Student: The target is an EscE/YscE/SsaE family type III secretion needle protein co-chaperone from Pseudoalteromonas: MTVIDKITNQEQNTLLQNHLEQLKSGFNNDLNNGLAPQQYKETQAWIKAIDAAIKIIKSPKLQVLNP

The starting binder is a nanobody, numbered sequentially along its chain: QVQLVESGGGLVQAGGSLRLSCAASGFTISRSITWWYRQAPGKEREWVAAIISPGNAIWYADSVKGRFTISRDNAKNTVYLQMNSLKPEDTAVYYCNVLDVGTGGGNDNYWGQGTQVTVSA

Predicted complex (target, then binder):
Amino acid sequence: MTVIDKITNQEQNTLLQNHLEQLKSGFNNDLNNGLAPQQYKETQAWIKAIDAAIKIIKSPKLQVLNP
Amino acid sequence: QVQLVESGGGLVQAGGSLRLSCAASGFTISRSITWWYRQAPGKEREWVAAIISPGNAIWYADSVKGRFTISRDNAKNTVYLQMNSLKPEDTAVYYCNVLDVGTGGGNDNYWGQGTQVTVSA
């Protein structure tokens, strides 16, 4: 594994993180525009899942994973 | 019992196509964030494609954009990766990773065992 390969992989992980953050921003906008109670609860669950996904992408353990 | 099983790998000539499957059991992919990752010998694991269910948010790594297509079949509880115009650089073990979305705030992260893709020059 070269330093260049690590930098390229980190850049791709950052792009995925940015995509997830954009999706989260859309869900936050939905909350701000008013939702029915079940839709509100569902949207909050997705925001929480997106935050968890970002932590997984940023985790050093992802780089060495064997489940 | 929870499992993710990847299949569809194999040996293919450059320019060829393969379709990978990631079949889930013990939980449903209808409420999930799913990634395909790959790892070539001596390299770090890199993400390739991601799909969010429900909805249709889909993203690709730059190296595969335009050649790979991720999709989902909720009835079969399976996520697919259609790989076209394969290159020797695509040679790797391909893994699916699924984050199961919980309504109570818990999230479960599952990985498959991987399926080998080998692209000959």
């Amino acid at each position: 594994m070269t330093v260049i390969d690590k930098i390229t992989n980190q850049e791709q992980n950052t792009l995925l993180q940015n995509h997830l953050e954009q999706l989260k921003s859309g869900f936050n906008n939905d909350l701000n525009n008013g939702l029915a109670p079940q839709q509100y609860k569902e949207t909050q669950a997705w925001i929480k899942a997106i935050d968890a996904a970002i932590k997984i992408i940023k985790s050093p353990k992802l780089q060495v994973l064997n489940p | 019992q929870v499992q993710l099983v990847e299949s569809g790998g194999g040996l293919v000539q450059a320019g060829g196509s393969l379709r990978l499957s990631c079949a889930a059991s013990g939980f449903t992919i209808s409420r999930s964030i799913t990634w395909w990752y790959r790892q070539a010998p001596g390299k770090e694991r890199e993400w390739v494609a991601a799909i969010i269910s429900p909805g249709n948010a889909i993203w690709y790594a730059d190296s595969v954009k335009g050649r790979f297509t991720i999709s989902r079949d909720n009835a079969k509880n399976t996520v697919y990766l259609q790989m076209n115009s394969l290159k020797p650089e695509d040679t790797a073990v391909y893994y699916c990773n699924v984050l199961d979305v919980g309504t109570g705030g818990g999230n479960d992260n599952y990985w498959g065992q991987g399926t080998q893709v080998t692209v000959s020059a």

What is the site like?

Tutor: It is mostly helical, with hydrophobic target residues such as Leu16, Leu23, Trp46, Ala53 and Ile56 alongside polar ones such as Gln12 and Glu42. All structures and outcomes here are computed, so real binding may differ. Each round alters the template, meaning the best design so far.

Student: The first round is R31K/N107G. In the binder, CDR1's Arg31 forms a salt bridge with target Glu42, and CDR3's Asn107 grazes target Lys48, Ala49 and Ala52. What happens to engagement?

Tutor: It is predicted to weaken, with no reliable pose. Lysine keeps the charge, while glycine may loosen CDR3, but this pair cannot separate their effects.

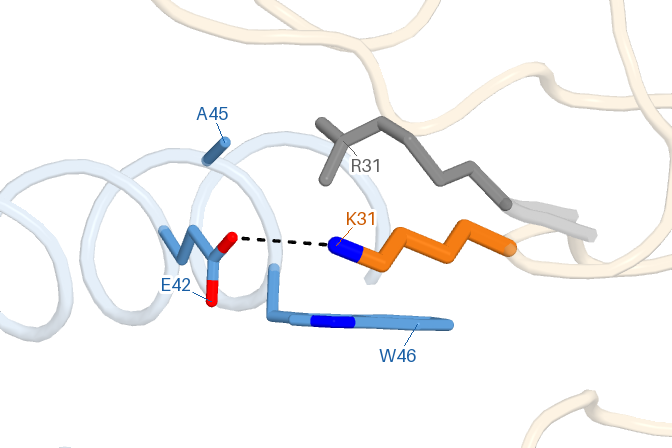
R31K near target Glu42, Ala45 and Trp46, with the old side chain gray, the new one orange and the target blue. Dashes in these pictures mark polar contacts in a single prediction; the text counts only contacts that most of the models share.

Student: Would P54L/L99P improve on the template? CDR2's Pro54 rests on target Trp46, and CDR3's Leu99 on target Ala52, Ala53 and Ile56.

Tutor: No, it is a predicted setback, and the placement is uncertain. Proline at 99 could distort the backbone and uncover that hydrophobic patch, though either change may contribute.

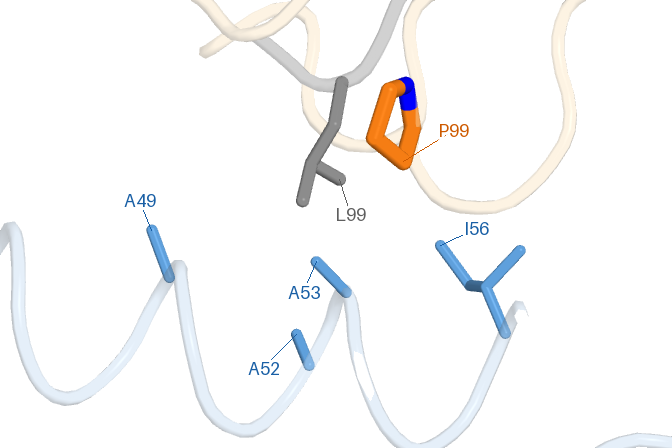
L99P laid onto the template's pose, near target Ala52, Ala53 and Ile56.

Student: Does I33M/L99K help or hurt? CDR1's Ile33 lies against target Trp46, Ala49 and Ile50, and Leu99 covers its patch.

Tutor: It hurts badly in the prediction, leaving no trustworthy pose. Lysine would bring a charge onto nonpolar surface, and flexible methionine may fit less snugly than isoleucine.

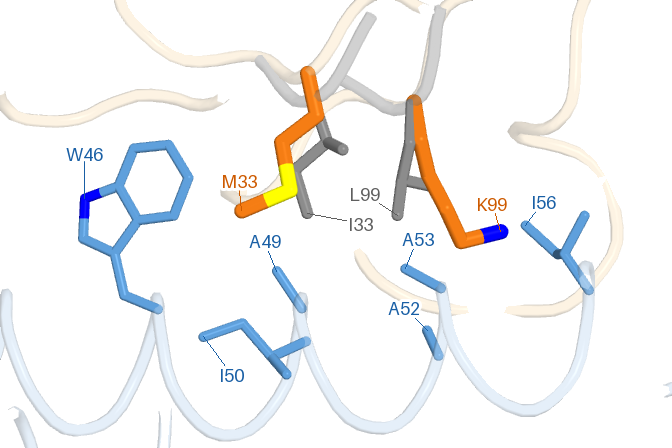
I33M/L99K laid onto the template's pose, near target Trp46, Ile50 and Ile56.

Student: What is the expected effect of I52F/N109W? CDR2's Ile52 touches target Leu23 and Trp46, and CDR3's Asn109 touches target Ile56.

Tutor: Binding is expected to diminish, and no convincing arrangement emerges. Both replacements are bulkier, so crowding is plausible.

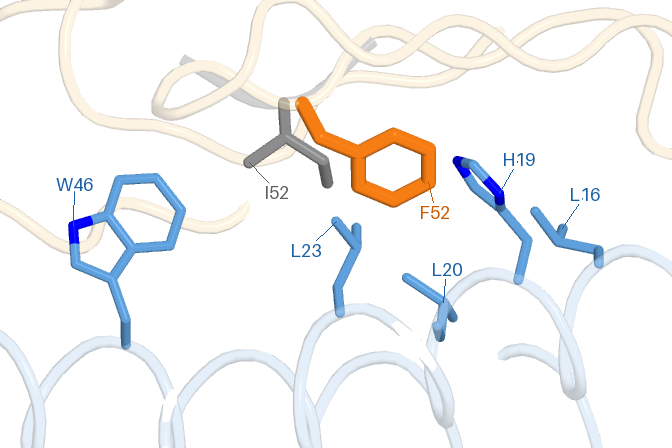
I52F near target Leu20, Leu23 and Trp46.

Student: What does R31K/G102R do to engagement? Arg31 pairs with target Glu42, and CDR3's Gly102 just brushes target Ala45.

Tutor: Probably little, by the prediction. Lys31 keeps the salt bridge, and Arg102 finds no lasting partner. Lysine seems acceptable at 31, which casts suspicion on N107G in the first round.

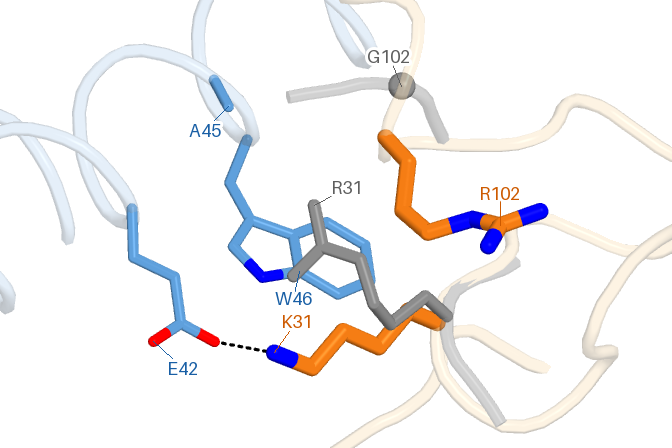
R31K/G102R near target Glu42, Ala45 and Trp46.

Student: Would I33E/L99F be an improvement? Ile33 sits on target Trp46, Ala49 and Ile50, and Leu99 on target Ala52, Ala53 and Ile56.

Tutor: No, a large setback is predicted, without a dependable pose. Burying glutamate's charge against hydrophobic residues is a likely cost, although this round does not isolate it.

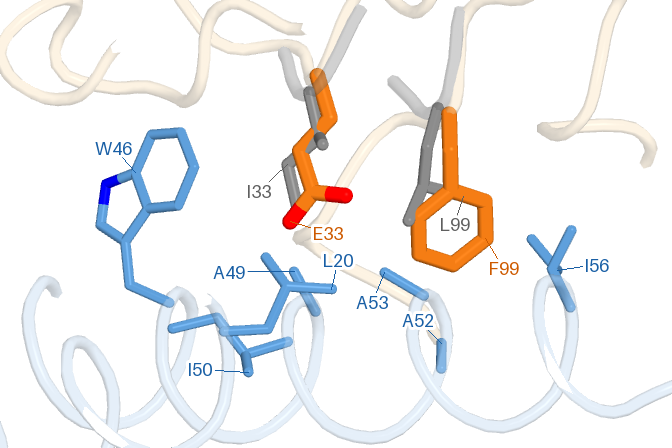
I33E/L99F laid onto the template's pose, near target Trp46, Ile50 and Ile56.

Student: Would R31T/N97I help or hurt? Arg31 has its bridge to target Glu42, and CDR3's Asn97 only skims target Ile56.

Tutor: It is predicted to hurt, and the pose is unresolved. Short, neutral threonine cannot form the salt bridge, which may matter, but Ile97 could share the blame.

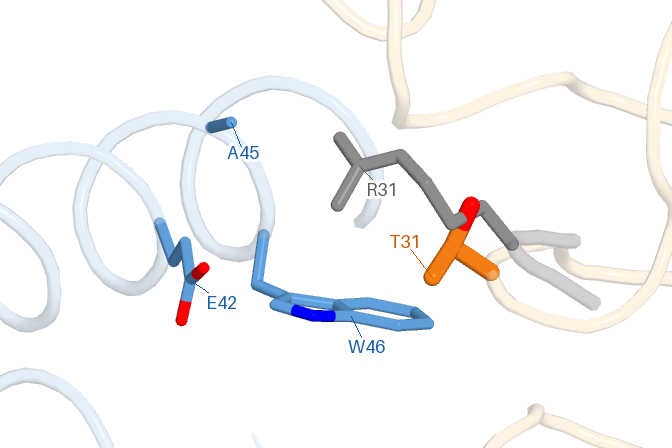
R31T near target Glu42, Ala45 and Trp46.

Student: What should I expect from W35L/G55R? CDR1's Trp35 presses on target Leu16, Ala53 and Ile57, while CDR2's Gly55 has no consistent contact.

Tutor: Much stronger predicted binding, so this becomes the template. Leu35 only grazes target Leu16, and Arg55 has no stable partner. Binder Ile33 gains target Ala53 and Trp111 gains Ile56, while Val101 loses Ala49 and Asn109 loses Ile56. Removing the bulky ring may let the surfaces settle together, but the contacts do not clearly explain the gain.

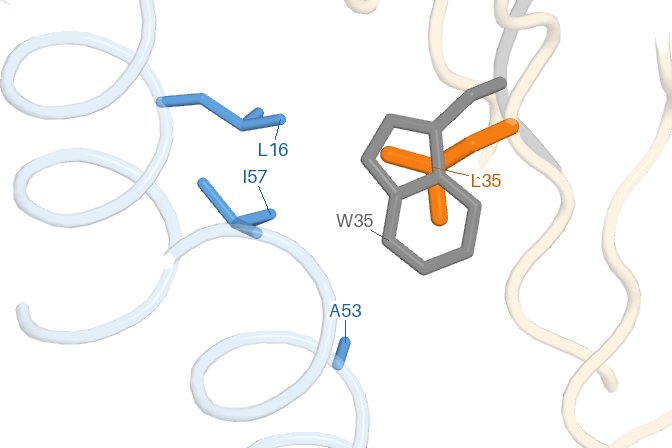
W35L near target Leu16, Ala53 and Ile57.

Student: How does I52V/P54R affect engagement? Ile52 touches target Leu23 and Trp46, and Pro54 now lacks a regular contact.

Tutor: It probably strengthens in the model, and both changes are carried forward. Val52 keeps both partners. Arg54 lies against target Phe27 and Trp46 and hydrogen-bonds to Thr43. Binder Arg55 now reaches target Leu23 and forms a salt bridge with Asp30, and Asn109 regains Ile56. Arginine may suit this edge because its long stem covers hydrophobic surface while its tip reaches polar groups.

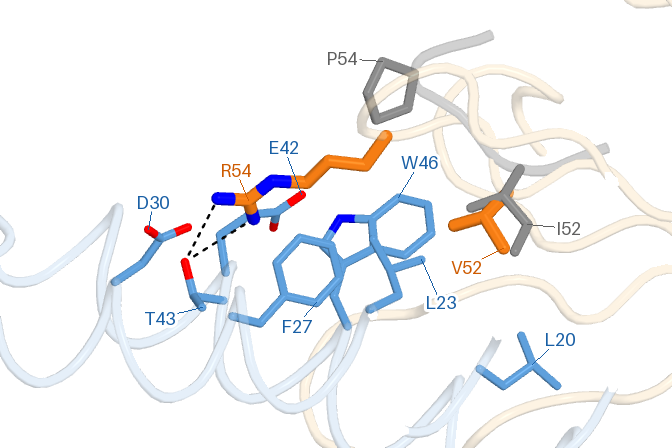
I52V/P54R near target Leu23, Phe27, Asp30, Thr43 and Trp46.

Student: Would I33Y/R54A beat this template? Ile33 contacts target Trp46, Ala49, Ile50 and Ala53, and Arg54 contacts target Phe27, Trp46 and Thr43.

Tutor: No, it is a computed setback. Tyr33 touches target Leu20 and Ala53 but gives up the others. Ala54 keeps the aromatic contacts without the hydrogen bond. Binder Arg31 also loses target Glu42, Leu35 loses Ile57, and Trp47 loses Asn13, suggesting that the larger ring may shift the fit.

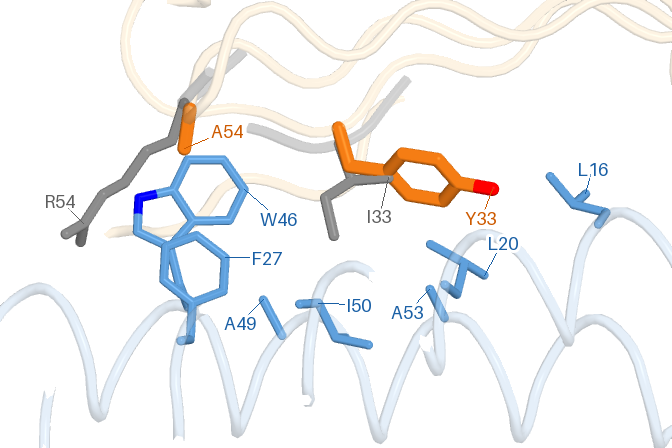
I33Y/R54A near target Leu20, Phe27, Trp46 and Ala53.

Student: Does L35M/V52G help or hurt? In this template Leu35 meets target Leu16 and Ile57, and Val52 meets target Leu23 and Trp46.

Tutor: It is predicted to hurt greatly, with no credible pose. Glycine may leave a gap where valine sat, and methionine's share is unknown.

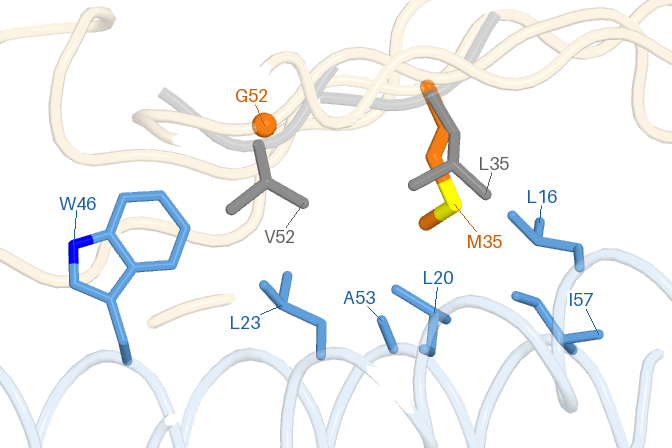
L35M/V52G near target Leu16, Leu23, Trp46 and Ile57.

Student: What is expected of L99F/V101L? Leu99 covers target Ala52, Ala53 and Ile56, and CDR3's Val101 covers target Ala45, Trp46 and Ala49.

Tutor: Essentially no effect on predicted binding, so the template stays. Phe99 keeps the same partners, while Leu101 drops Ala49. Framework Glu44 and Arg45 gain target Lys6 and Gln63, but Ile33 loses Ala53 and Arg54 loses Thr43. Both positions seem to tolerate a larger hydrophobe, which points toward Glu33 as the earlier trouble in I33E/L99F.

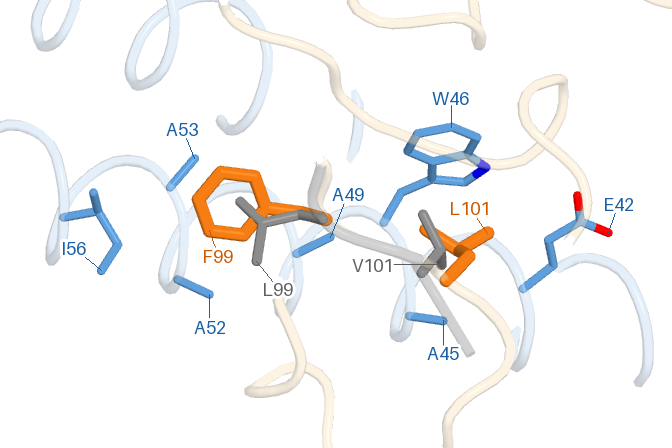
L99F/V101L near target Ala45, Trp46, Ala53 and Ile56.

Student: And the consequence of N56G/L99F? CDR2's Asn56 holds no steady contact, and Leu99 is on the same patch.

Tutor: Probably no change in modelled engagement. Gly56 has no partner either, and Phe99 again covers the patch, apparently no better than leucine. Binder Arg45 trades its hydrogen bond to target Asn9 for one to Gln63, Ile33 loses Ala53, and Asn109 loses Ile56.

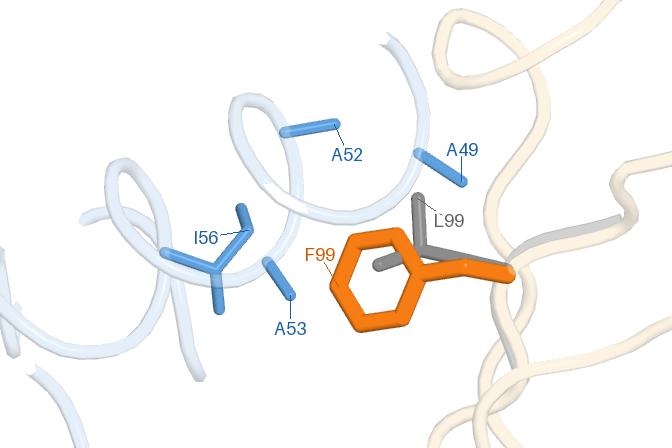
L99F near target Ala52, Ala53 and Ile56.

Student: Would swapping in S32F/W59S improve things? CDR1's Ser32 lightly touches target Trp46, and CDR2's Trp59 spans target Leu16, His19, Leu20 and Leu23.

Tutor: No, the predicted setback is large. Phe32 still hardly reaches Trp46. Ser59 touches and hydrogen-bonds to His19 but leaves the leucines, although binder Ala57 picks up Leu23. Losing the broad tryptophan ring is the likeliest cause.

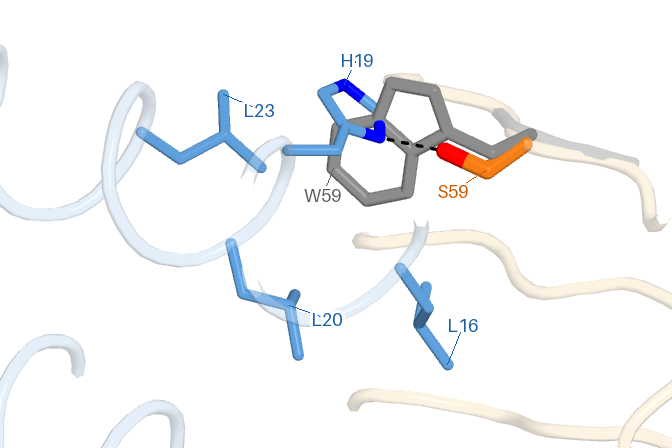
W59S near target Leu16, His19, Leu20 and Leu23.

Student: Does V101L/G104D help or hurt? Val101 rests on target Ala45, Trp46 and Ala49, and CDR3's Gly104 grazes target Lys48.

Tutor: Neither, really, in the prediction. Leu101 again drops Ala49, and binder Arg54 loses its bond to target Thr43. Asp104 forms no lasting pair with Lys48, so a nearby opposite charge seems not to be enough.

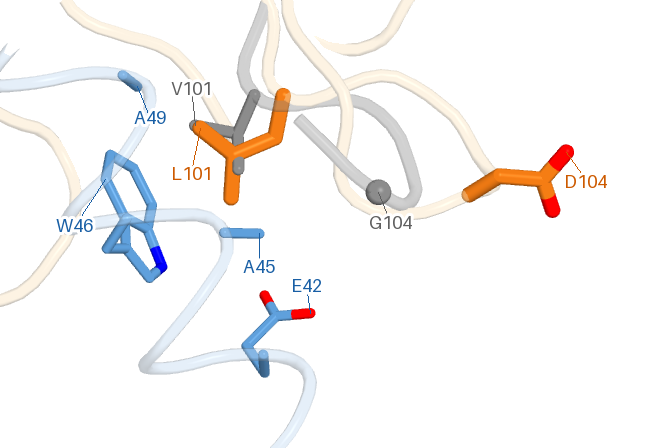
V101L/G104D near target Ala45, Trp46 and Ala49.

Student: What is the expected effect of L35G/V101E? Leu35 contacts target Leu16 and Ile57, and Val101 contacts target Ala45, Trp46 and Ala49.

Tutor: Binding is expected to fall sharply, and no reliable pose remains. Glycine could leave a cavity, and glutamate puts charge on a nonpolar patch. Either might be responsible.

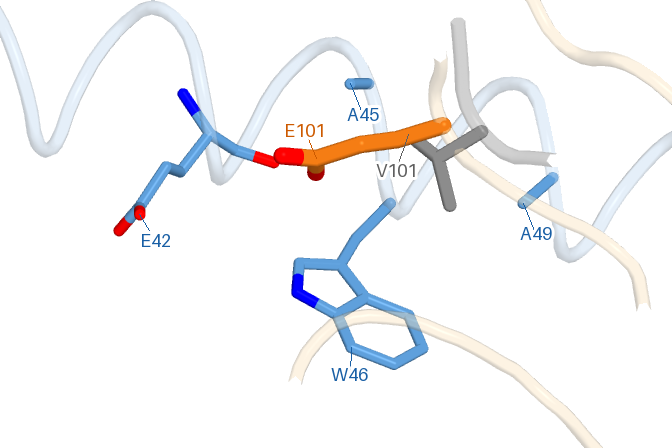
V101E near target Ala45, Trp46 and Ala49.

Student: Which design is best overall?

Tutor: The one carrying W35L/I52V/P54R/G55R: QVQLVESGGGLVQAGGSLRLSCAASGFTISRSITLWYRQAPGKEREWVAAIVSRRNAIWYADSVKGRFTISRDNAKNTVYLQMNSLKPEDTAVYYCNVLDVGTGGGNDNYWGQGTQVTVSA

It is predicted to be far better than the start, with moderate confidence in its interface.

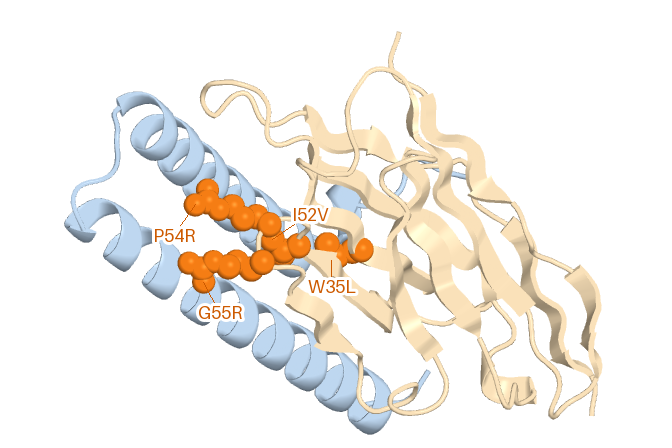
The final complex, with the target pale blue, the binder pale orange and the changed side chains as orange spheres.

Student: So what does this target want from a binder?

Tutor: The predictions favor a fitted hydrophobic center. That means binder Ile33 against target Trp46 and Ile50, Leu35 against Leu16 and Ile57, Val52 against Leu23 and Trp46, and a broad Trp59 over the helix bearing His19. Leucine or phenylalanine serves at binder 99, and valine or leucine at 101.

Around that center, they favor a positive residue at binder 31 for target Glu42, Arg54 for Phe27 and Thr43, and Arg55 for Asp30. The unchanged framework adds contacts from Glu44 and Arg45 to target Asn9, and from Trp47 and Asp62 to Gln12.

They disfavor designs with charge at 33, 99 or 101, proline at 99, glycine at 35 or 52, large rings at 33, 35 or 52, or serine at 59. Since the changes came in pairs, each of these preferences is an inference.